A cysteine in an exposed loop offers its backbone to the binder at this site, near a helical leucine and a patch of strand residues. The target is a 2Fe-2S ferredoxin-type domain-containing protein from Vibrionaceae, and the binder is a nanobody.

Target sequence: MPKLIIKDTDETIEAEAGTPVSDLFEFDGLRSVPFNCMRGICGSCAVKPVTNIAHLGEVHEGEKGTLEILALCPSEYRLLCQCTLVRDSEVELA

Starting nanobody: ELQLVESGGGLVQAGGSLTVSCAASGFALSRYLMGWSRQAPGKERELVAAIWRRGHPYYADTVKGRFTISRDNAKNTLYLQMNSLKPEDTAMYYCAKLDGLFSPDAGYWGQGTQVTVSG

The two are predicted to dock like this:
Amino acid sequence: MPKLIIKDTDETIEAEAGTPVSDLFEFDGLRSVPFNCMRGICGSCAVKPVTNIAHLGEVHEGEKGTLEILALCPSEYRLLCQCTLVRDSEVELA
Amino acid sequence: ELQLVESGGGLVQAGGSLTVSCAASGFALSRYLMGWSRQAPGKERELVAAIWRRGHPYYADTVKGRFTISRDNAKNTLYLQMNSLKPEDTAMYYCAKLDGLFSPDAGYWGQGTQVTVSG
Repeated sequence: MPKLIIKDTDETIEAEAGTPVSDLFEFDGLRSVPFNCMRGICGSCAVKPVTNIAHLGEVHEGEKGTLEILALCPSEYRLLCQCTLVRDSEVELA
Repeated sequence: ELQLVESGGGLVQAGGSLTVSCAASGFALSRYLMGWSRQAPGKERELVAAIWRRGHPYYADTVKGRFTISRDNAKNTLYLQMNSLKPEDTAMYYCAKLDGLFSPDAGYWGQGTQVTVSG
């Protein structure tokens, strides 16, 4: 099962591949990432993946637009509430 | 214990400049998303600038090009340099440890410092 590691705290959560990261927060006790809107607009869940960014699933135009508004480069940052855990992923808080 | 203490506010004429400071204690401000919000009487609190953990600045459109956010990690101090000030910039300015740019109620705030722009 893929792991999500929050490097800032070493928090580690395992889940089935394709699990929405919002479900890890809701049902699996993910605590180190601040979530708020869950709609990809507020920026609370912004992270910098240190693993391949695609391990967190597909990046859609809405997420890219929000990252640009947040002054974060979409090639380097993701909004975790818009992510799925596809493969092992390590992230740092934005 | 976390503390944020703002200072440097005052009265300035339109077109003038002012720098406000925020001394942080109890945490290293470089480890967090930090920012400046402002609130004028009868208006909602507005985020005006932020600095991401890695140093990338964010500015609201209303202040872009006129305000500069910076930090001095050795002094654990956040700054907001405000240039070309307008009467519309009159507000209480708050230093904040933010959870996200557009979630102002989810963060931790100082007591504020008043900036008044006359003219």

All structures and outcomes here are computed predictions, not measurements. Numbering is sequential along each chain and follows no antibody scheme.

The binder engages through two loops. In CDR3, L101 and F102 form backbone hydrogen bonds with that cysteine, target C42, and rest against the leucine, target L70. In CDR2, W52 also covers target L70, while R53, R54 and H56 reach target A94, E92 and Y77, respectively. Each design is made from the best one so far, called the template.

## Design 1: positions 99 and 103

The changes are D to Q at position 99 and S to Y at position 103. D99 grazes target P34, G43 and S44, while S103 hydrogen-bonds to target N36 and S44. Predicted affinity decreases, and the template stays. No reliable pose emerges. Tyrosine may crowd the target loop, but either change could be responsible.

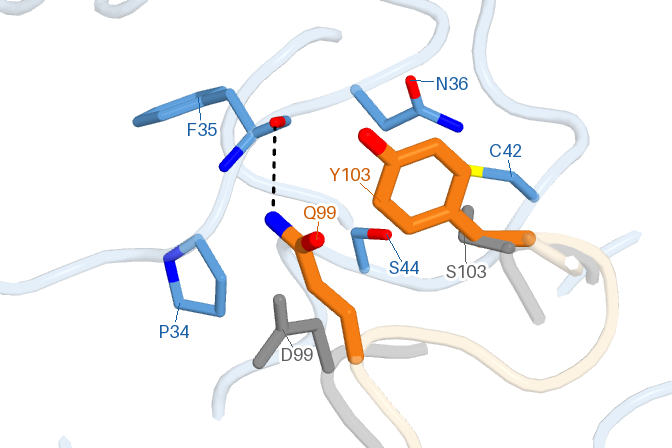
D to Q at position 99 and S to Y at position 103, with old side chains gray, new ones orange, and target P34, F35, N36, C42 and S44 blue. Here and below, any dashes link polar atoms that lie close in one sampled model; the text counts only contacts that most of the models share.

## Design 2: positions 54 and 100

This design combines R to V at position 54 with G to H at position 100. R54 forms a salt bridge with target E92 and lies against the like-charged K48. G100 brushes target C42, G43 and S44. Predicted affinity decreases sharply, so both changes are dropped. The binder's placement is uncertain; a lost salt bridge and added bulk at the loop are both plausible causes.

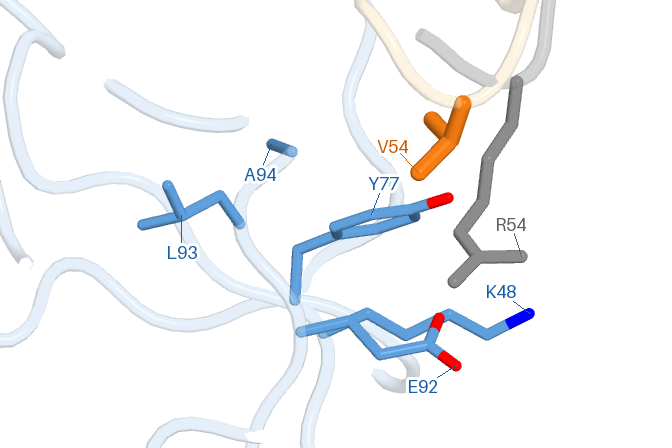
R to V at position 54, with target K48, Y77, E92, L93 and A94.

## Design 3: position 103

S to A at position 103 removes the hydroxyl from a residue that hydrogen-bonds to target N36 and S44. Predicted affinity increases, and this becomes the template. A103 rests against target N36. Burying a hydroxyl costs its interactions with water, and serine's bonds here may not repay that cost.

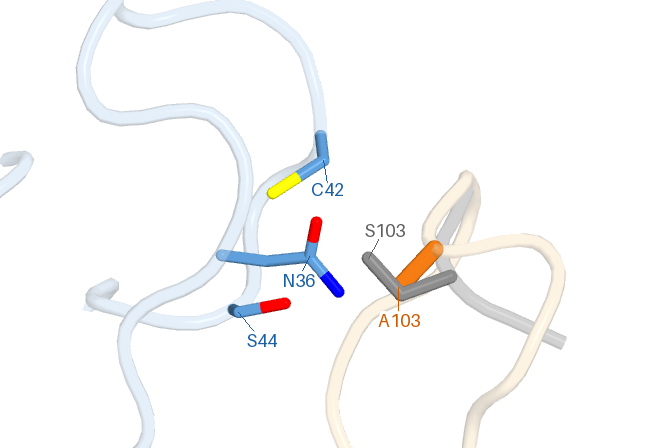
S to A at position 103, with target N36, C42 and S44.

## Design 4: positions 56 and 103

Next come H to L at position 56 and A to I at position 103. H56 both touches and hydrogen-bonds to target Y77, and A103 meets target N36. A large decrease in predicted affinity leaves the template in place. L56 still touches target Y77 but cannot hydrogen-bond to it, and I103 adds contact with target C42. Binder D99 trades its contact with target P34 for a backbone hydrogen bond to S44. The missing histidine bond or isoleucine's bulk may outweigh the gains.

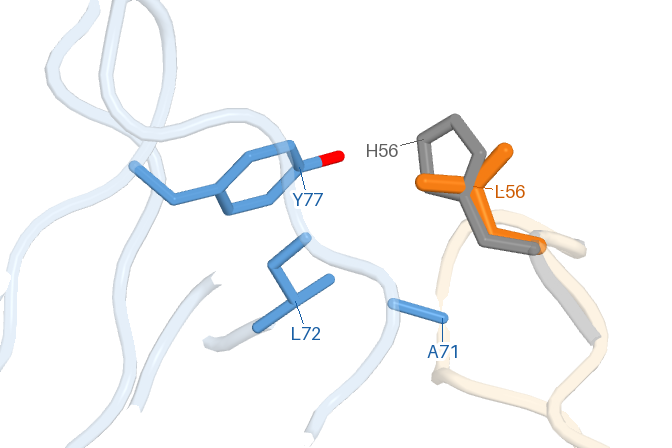
H to L at position 56, with target A71, L72 and Y77.

## Design 5: position 57

P to L at position 57 replaces a residue that only skims target A71. Predicted affinity decreases greatly, and proline stays. The complex has no dependable pose. Because proline restricts the backbone, it probably helps by shaping CDR2 for its neighbours.

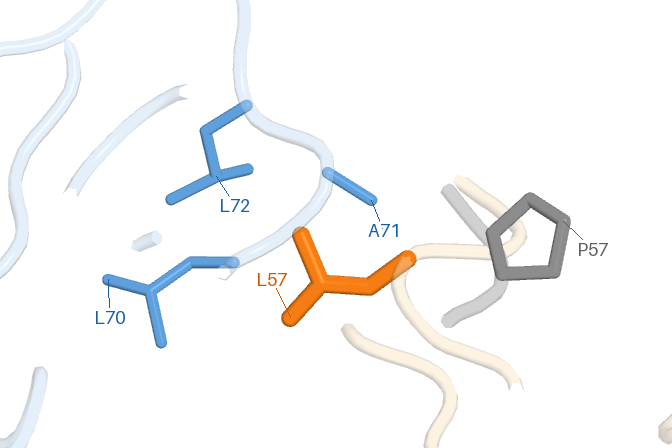
P to L at position 57, overlaid on the template's pose, with target L70, A71 and L72.

## Design 6: positions 31 and 106

The changes are R to T at position 31, in CDR1, and A to S at position 106, in CDR3. Neither old residue touches the target consistently. Predicted affinity increases, and both changes join the template. T31 makes no lasting contact, and S106 just reaches target N36. Binder A103 gains contact with target C42, while binder R53 loses a hydrogen bond to the backbone of target A94. These small shifts do not clearly explain the improvement.

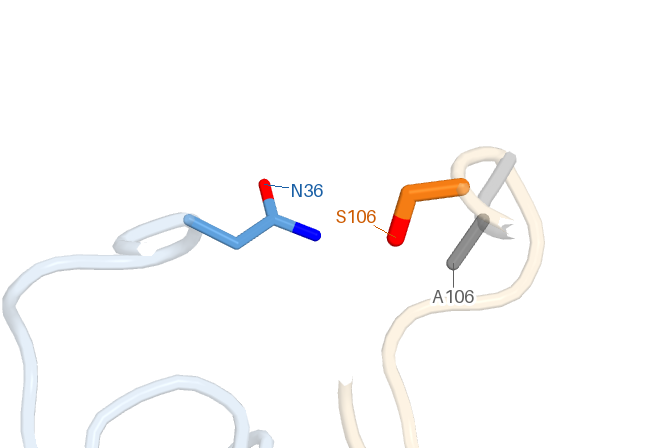
A to S at position 106, with target N36.

## Design 7: positions 58 and 101

Y to H at position 58 accompanies L to I at position 101. Y58 leans on target A71, while L101 covers target L70 and pairs with the backbone of C42. Predicted affinity decreases steeply, and neither change is kept. No clear binding arrangement appears. Histidine offers less nonpolar surface, and isoleucine's branching near the backbone may disturb the pairing.

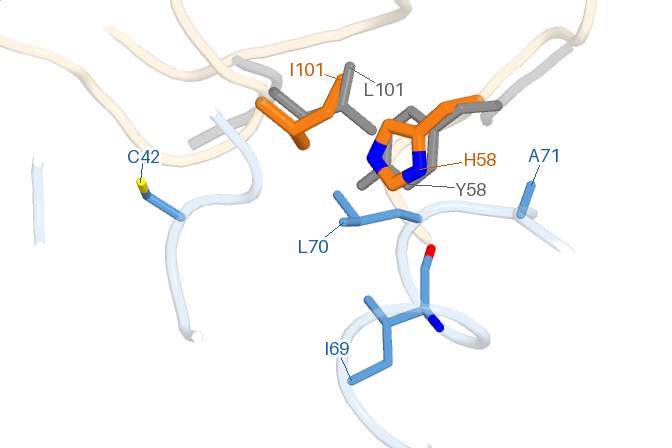
Y to H at position 58 and L to I at position 101, with target C42, I69, L70 and A71.

## Design 8: positions 56 and 58

H to N at position 56 and Y to D at position 58 replace the rings that contact target Y77 and A71, respectively. The result is a large decrease in predicted affinity, so the template stands. The pose is unresolved, but short polar side chains probably cover this surface poorly.

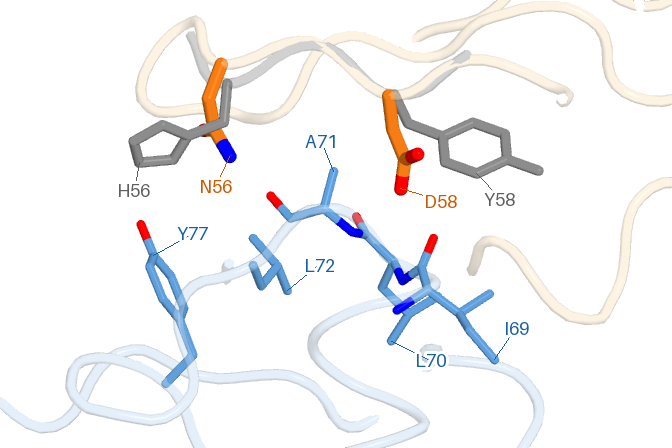
H to N at position 56 and Y to D at position 58, overlaid on the template's pose, with target I69, L70, A71, L72 and Y77.

## Design 9: positions 54 and 103

Here R to H at position 54 joins A to V at position 103. R54 bridges to target E92 beside K48, and A103 touches target N36 and C42. Predicted affinity decreases, and both changes are set aside. H54 still touches target K48 and hydrogen-bonds to Y77 and E92, while V103 adds contact with target S44. However, binder L101 loses its backbone bond to target C42, and binder D99 leaves target P34. Valine may push CDR3 out of position, or the new bonds may not replace the salt bridge.

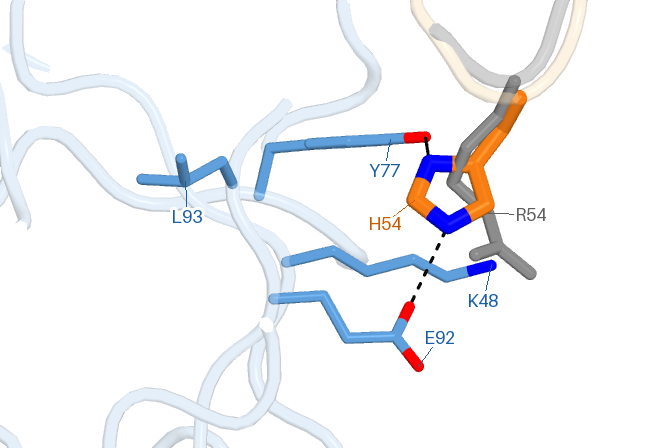
R to H at position 54, with target K48, Y77, E92 and L93.

## Design 10: position 52

The change is W to Y at position 52. W52 spans target A46, L70, L72 and A94 and hydrogen-bonds to the backbone of L70. Predicted affinity is essentially unchanged, and the template keeps tryptophan. Y52 retains these contacts except the one with target A46, though binder H56 loses its hydrogen bond to target Y77. Another aromatic hydrogen-bond donor apparently does much the same job.

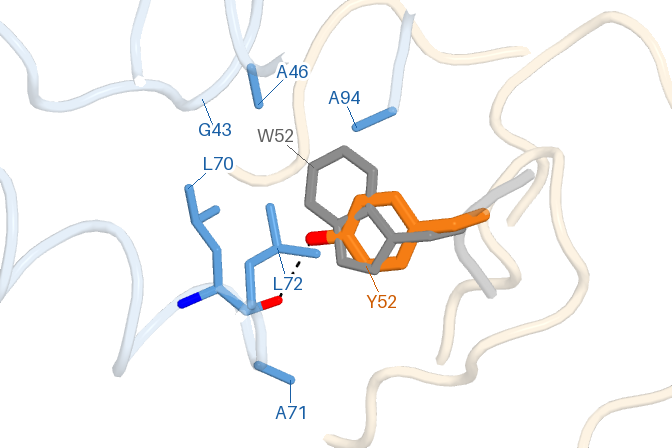
W to Y at position 52, with target G43, A46, L70, A71, L72 and A94.

## Design 11: positions 102 and 103

This design pairs F to G at position 102 with A to Q at position 103. F102 nestles against target C42, I69 and L70 and bonds to the C42 backbone; A103 touches target N36 and C42. Predicted affinity decreases sharply, and the template is retained. The binder cannot be placed reliably. Glycine probably sacrifices hydrophobic packing and loosens the loop, while glutamine may be too large.

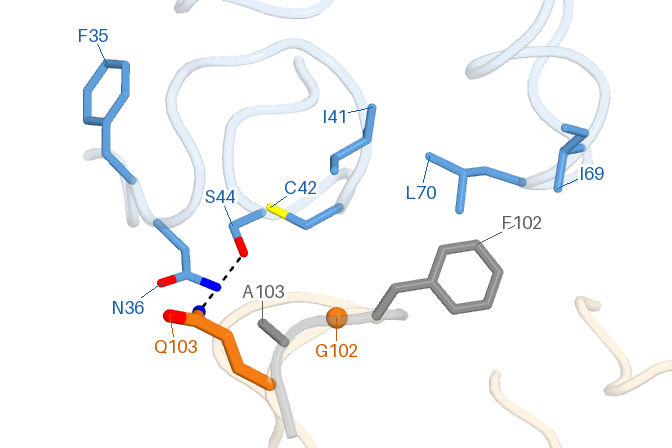
F to G at position 102 and A to Q at position 103, with target F35, N36, I41, C42, S44, I69 and L70.

## Design 12: position 56

H to N at position 56 now appears alone, replacing the ring that touches and hydrogen-bonds to target Y77. Predicted affinity decreases greatly, so histidine stays. No convincing pose results. Since design 10 loses the hydrogen bond at little cost, the ring's shape and packing probably matter more than that bond.

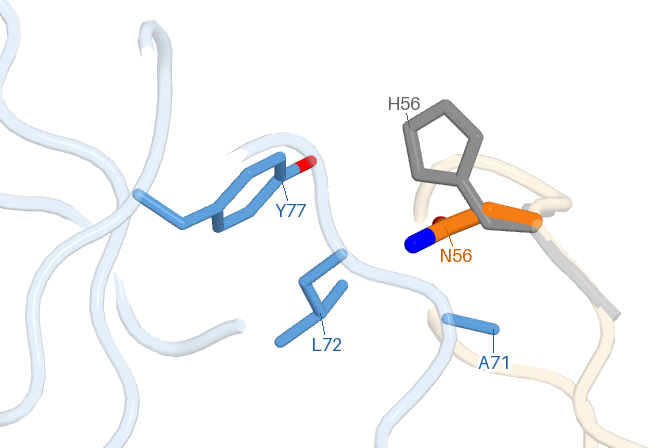
H to N at position 56, overlaid on the template's pose, with target A71, L72 and Y77.

## Design 13: positions 53 and 105

The changes are R to L at position 53 and D to S at position 105. R53 lies along target L93 and A94 and pairs backbone to backbone with A94; D105 has no regular partner on the target. A steep decrease in predicted affinity rules the pair out, and the pose is uncertain. Arginine's reach and charge may suit the end of the target chain, but its effect is not isolated.

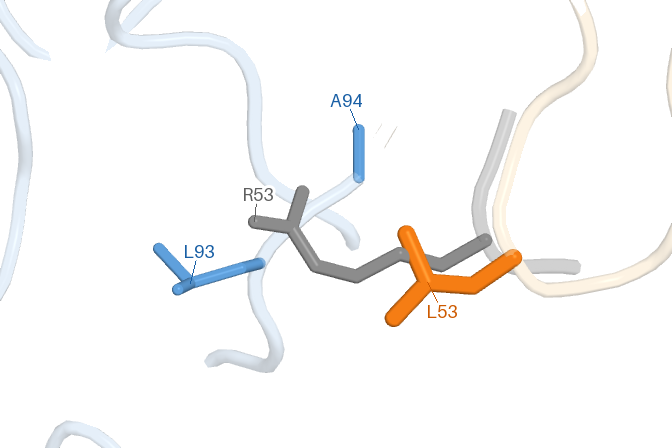
R to L at position 53, overlaid on the template's pose, with target L93 and A94.

## Design 14: positions 103 and 105

A to I at position 103 comes with D to S at position 105. A103 sits against target N36 and C42, whereas D105 lacks a consistent contact. Predicted affinity decreases greatly, and the template holds. There is no trustworthy pose to inspect. Crowding by isoleucine would fit design 4, but the serine, shared with design 13, could also be responsible.

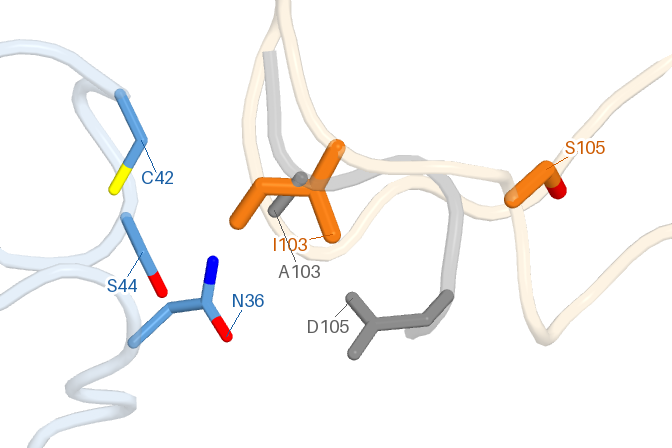
A to I at position 103 and D to S at position 105, with target N36, C42 and S44.

## Design 15: positions 53 and 102

This design makes R to T at position 53 and F to Y at position 102. R53 contacts target L93 and A94, and F102 contacts target C42, I69 and L70. Predicted affinity shows a large decrease, and neither change carries forward. The arrangement is unclear. Threonine may be too short, or tyrosine may bring a hydroxyl into a nonpolar patch.

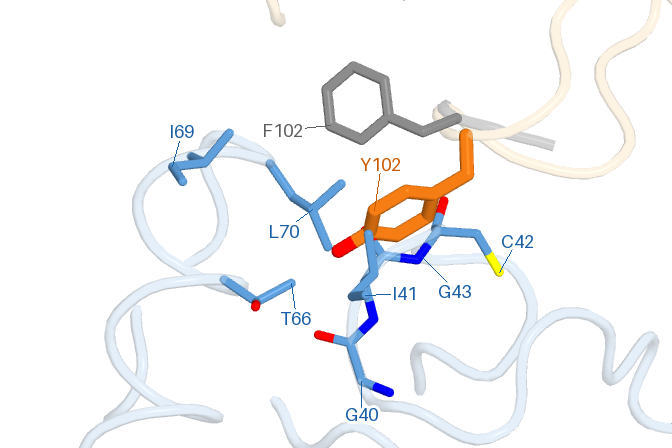
F to Y at position 102, overlaid on the template's pose, with target G40, I41, C42, G43, T66, I69 and L70.

## Design 16: positions 105 and 107

D to E at position 105 and G to A at position 107 alter CDR3 residues without persistent target contacts. Predicted affinity increases, making this the template. E105 grazes target N36, A107 makes no lasting contact, and the backbone of binder G100 gains a hydrogen bond to target S44. Together the changes may settle CDR3 into a better-fitting shape.

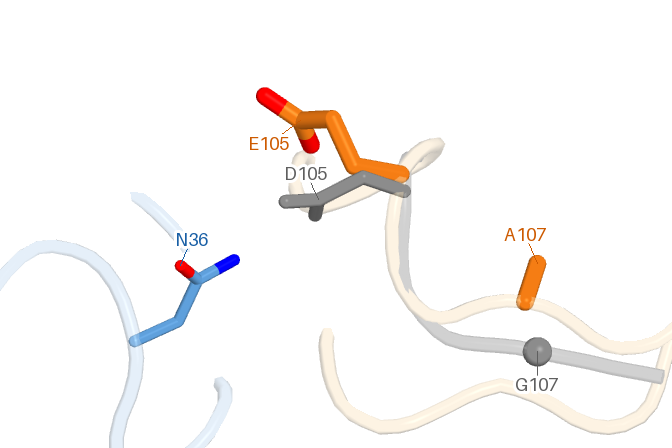
D to E at position 105 and G to A at position 107, with target N36.

## What the target wants

Design 16 is the best overall, with a large increase in predicted affinity over the start and a confidently modelled interface. It carries T31, A103, E105, S106 and A107.

Its sequence: ELQLVESGGGLVQAGGSLTVSCAASGFALSTYLMGWSRQAPGKERELVAAIWRRGHPYYADTVKGRFTISRDNAKNTLYLQMNSLKPEDTAMYYCAKLDGLFAPESAYWGQGTQVTVSG

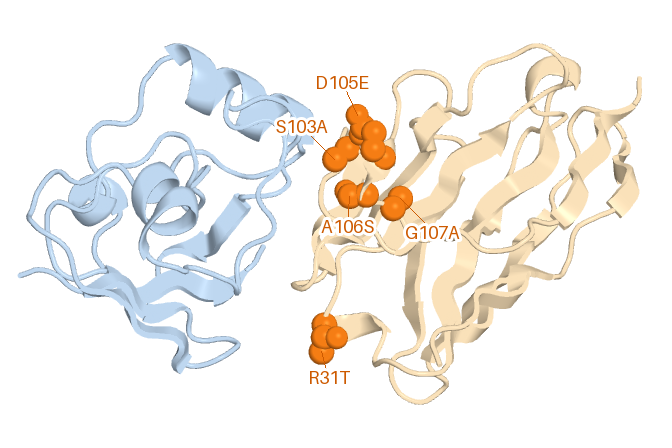
The whole final complex, with the target pale blue, the binder pale orange and side chains that differ from the start as orange spheres.

In CDR2, the predictions favor an aromatic hydrogen-bond donor, W or Y, at position 52, histidine at 56 against target Y77, and proline at 57. They also favor keeping R53 along the end of the target chain, R54 opposite target E92 and Y58 on target A71, although that evidence comes from paired changes.

In CDR3, they favor hydrophobic L101 and F102 over target L70, with their backbones bonded to target C42, followed by a small nonpolar alanine at 103. Every design with something larger than serine at 103 has lower predicted affinity, though always alongside another change. The predictions therefore argue against adding bulk at the target's cysteine loop or removing the binder's contacting rings. Beyond position 103, the predicted gains come from paired changes at or outside the edge of the interface that leave these central residues in place.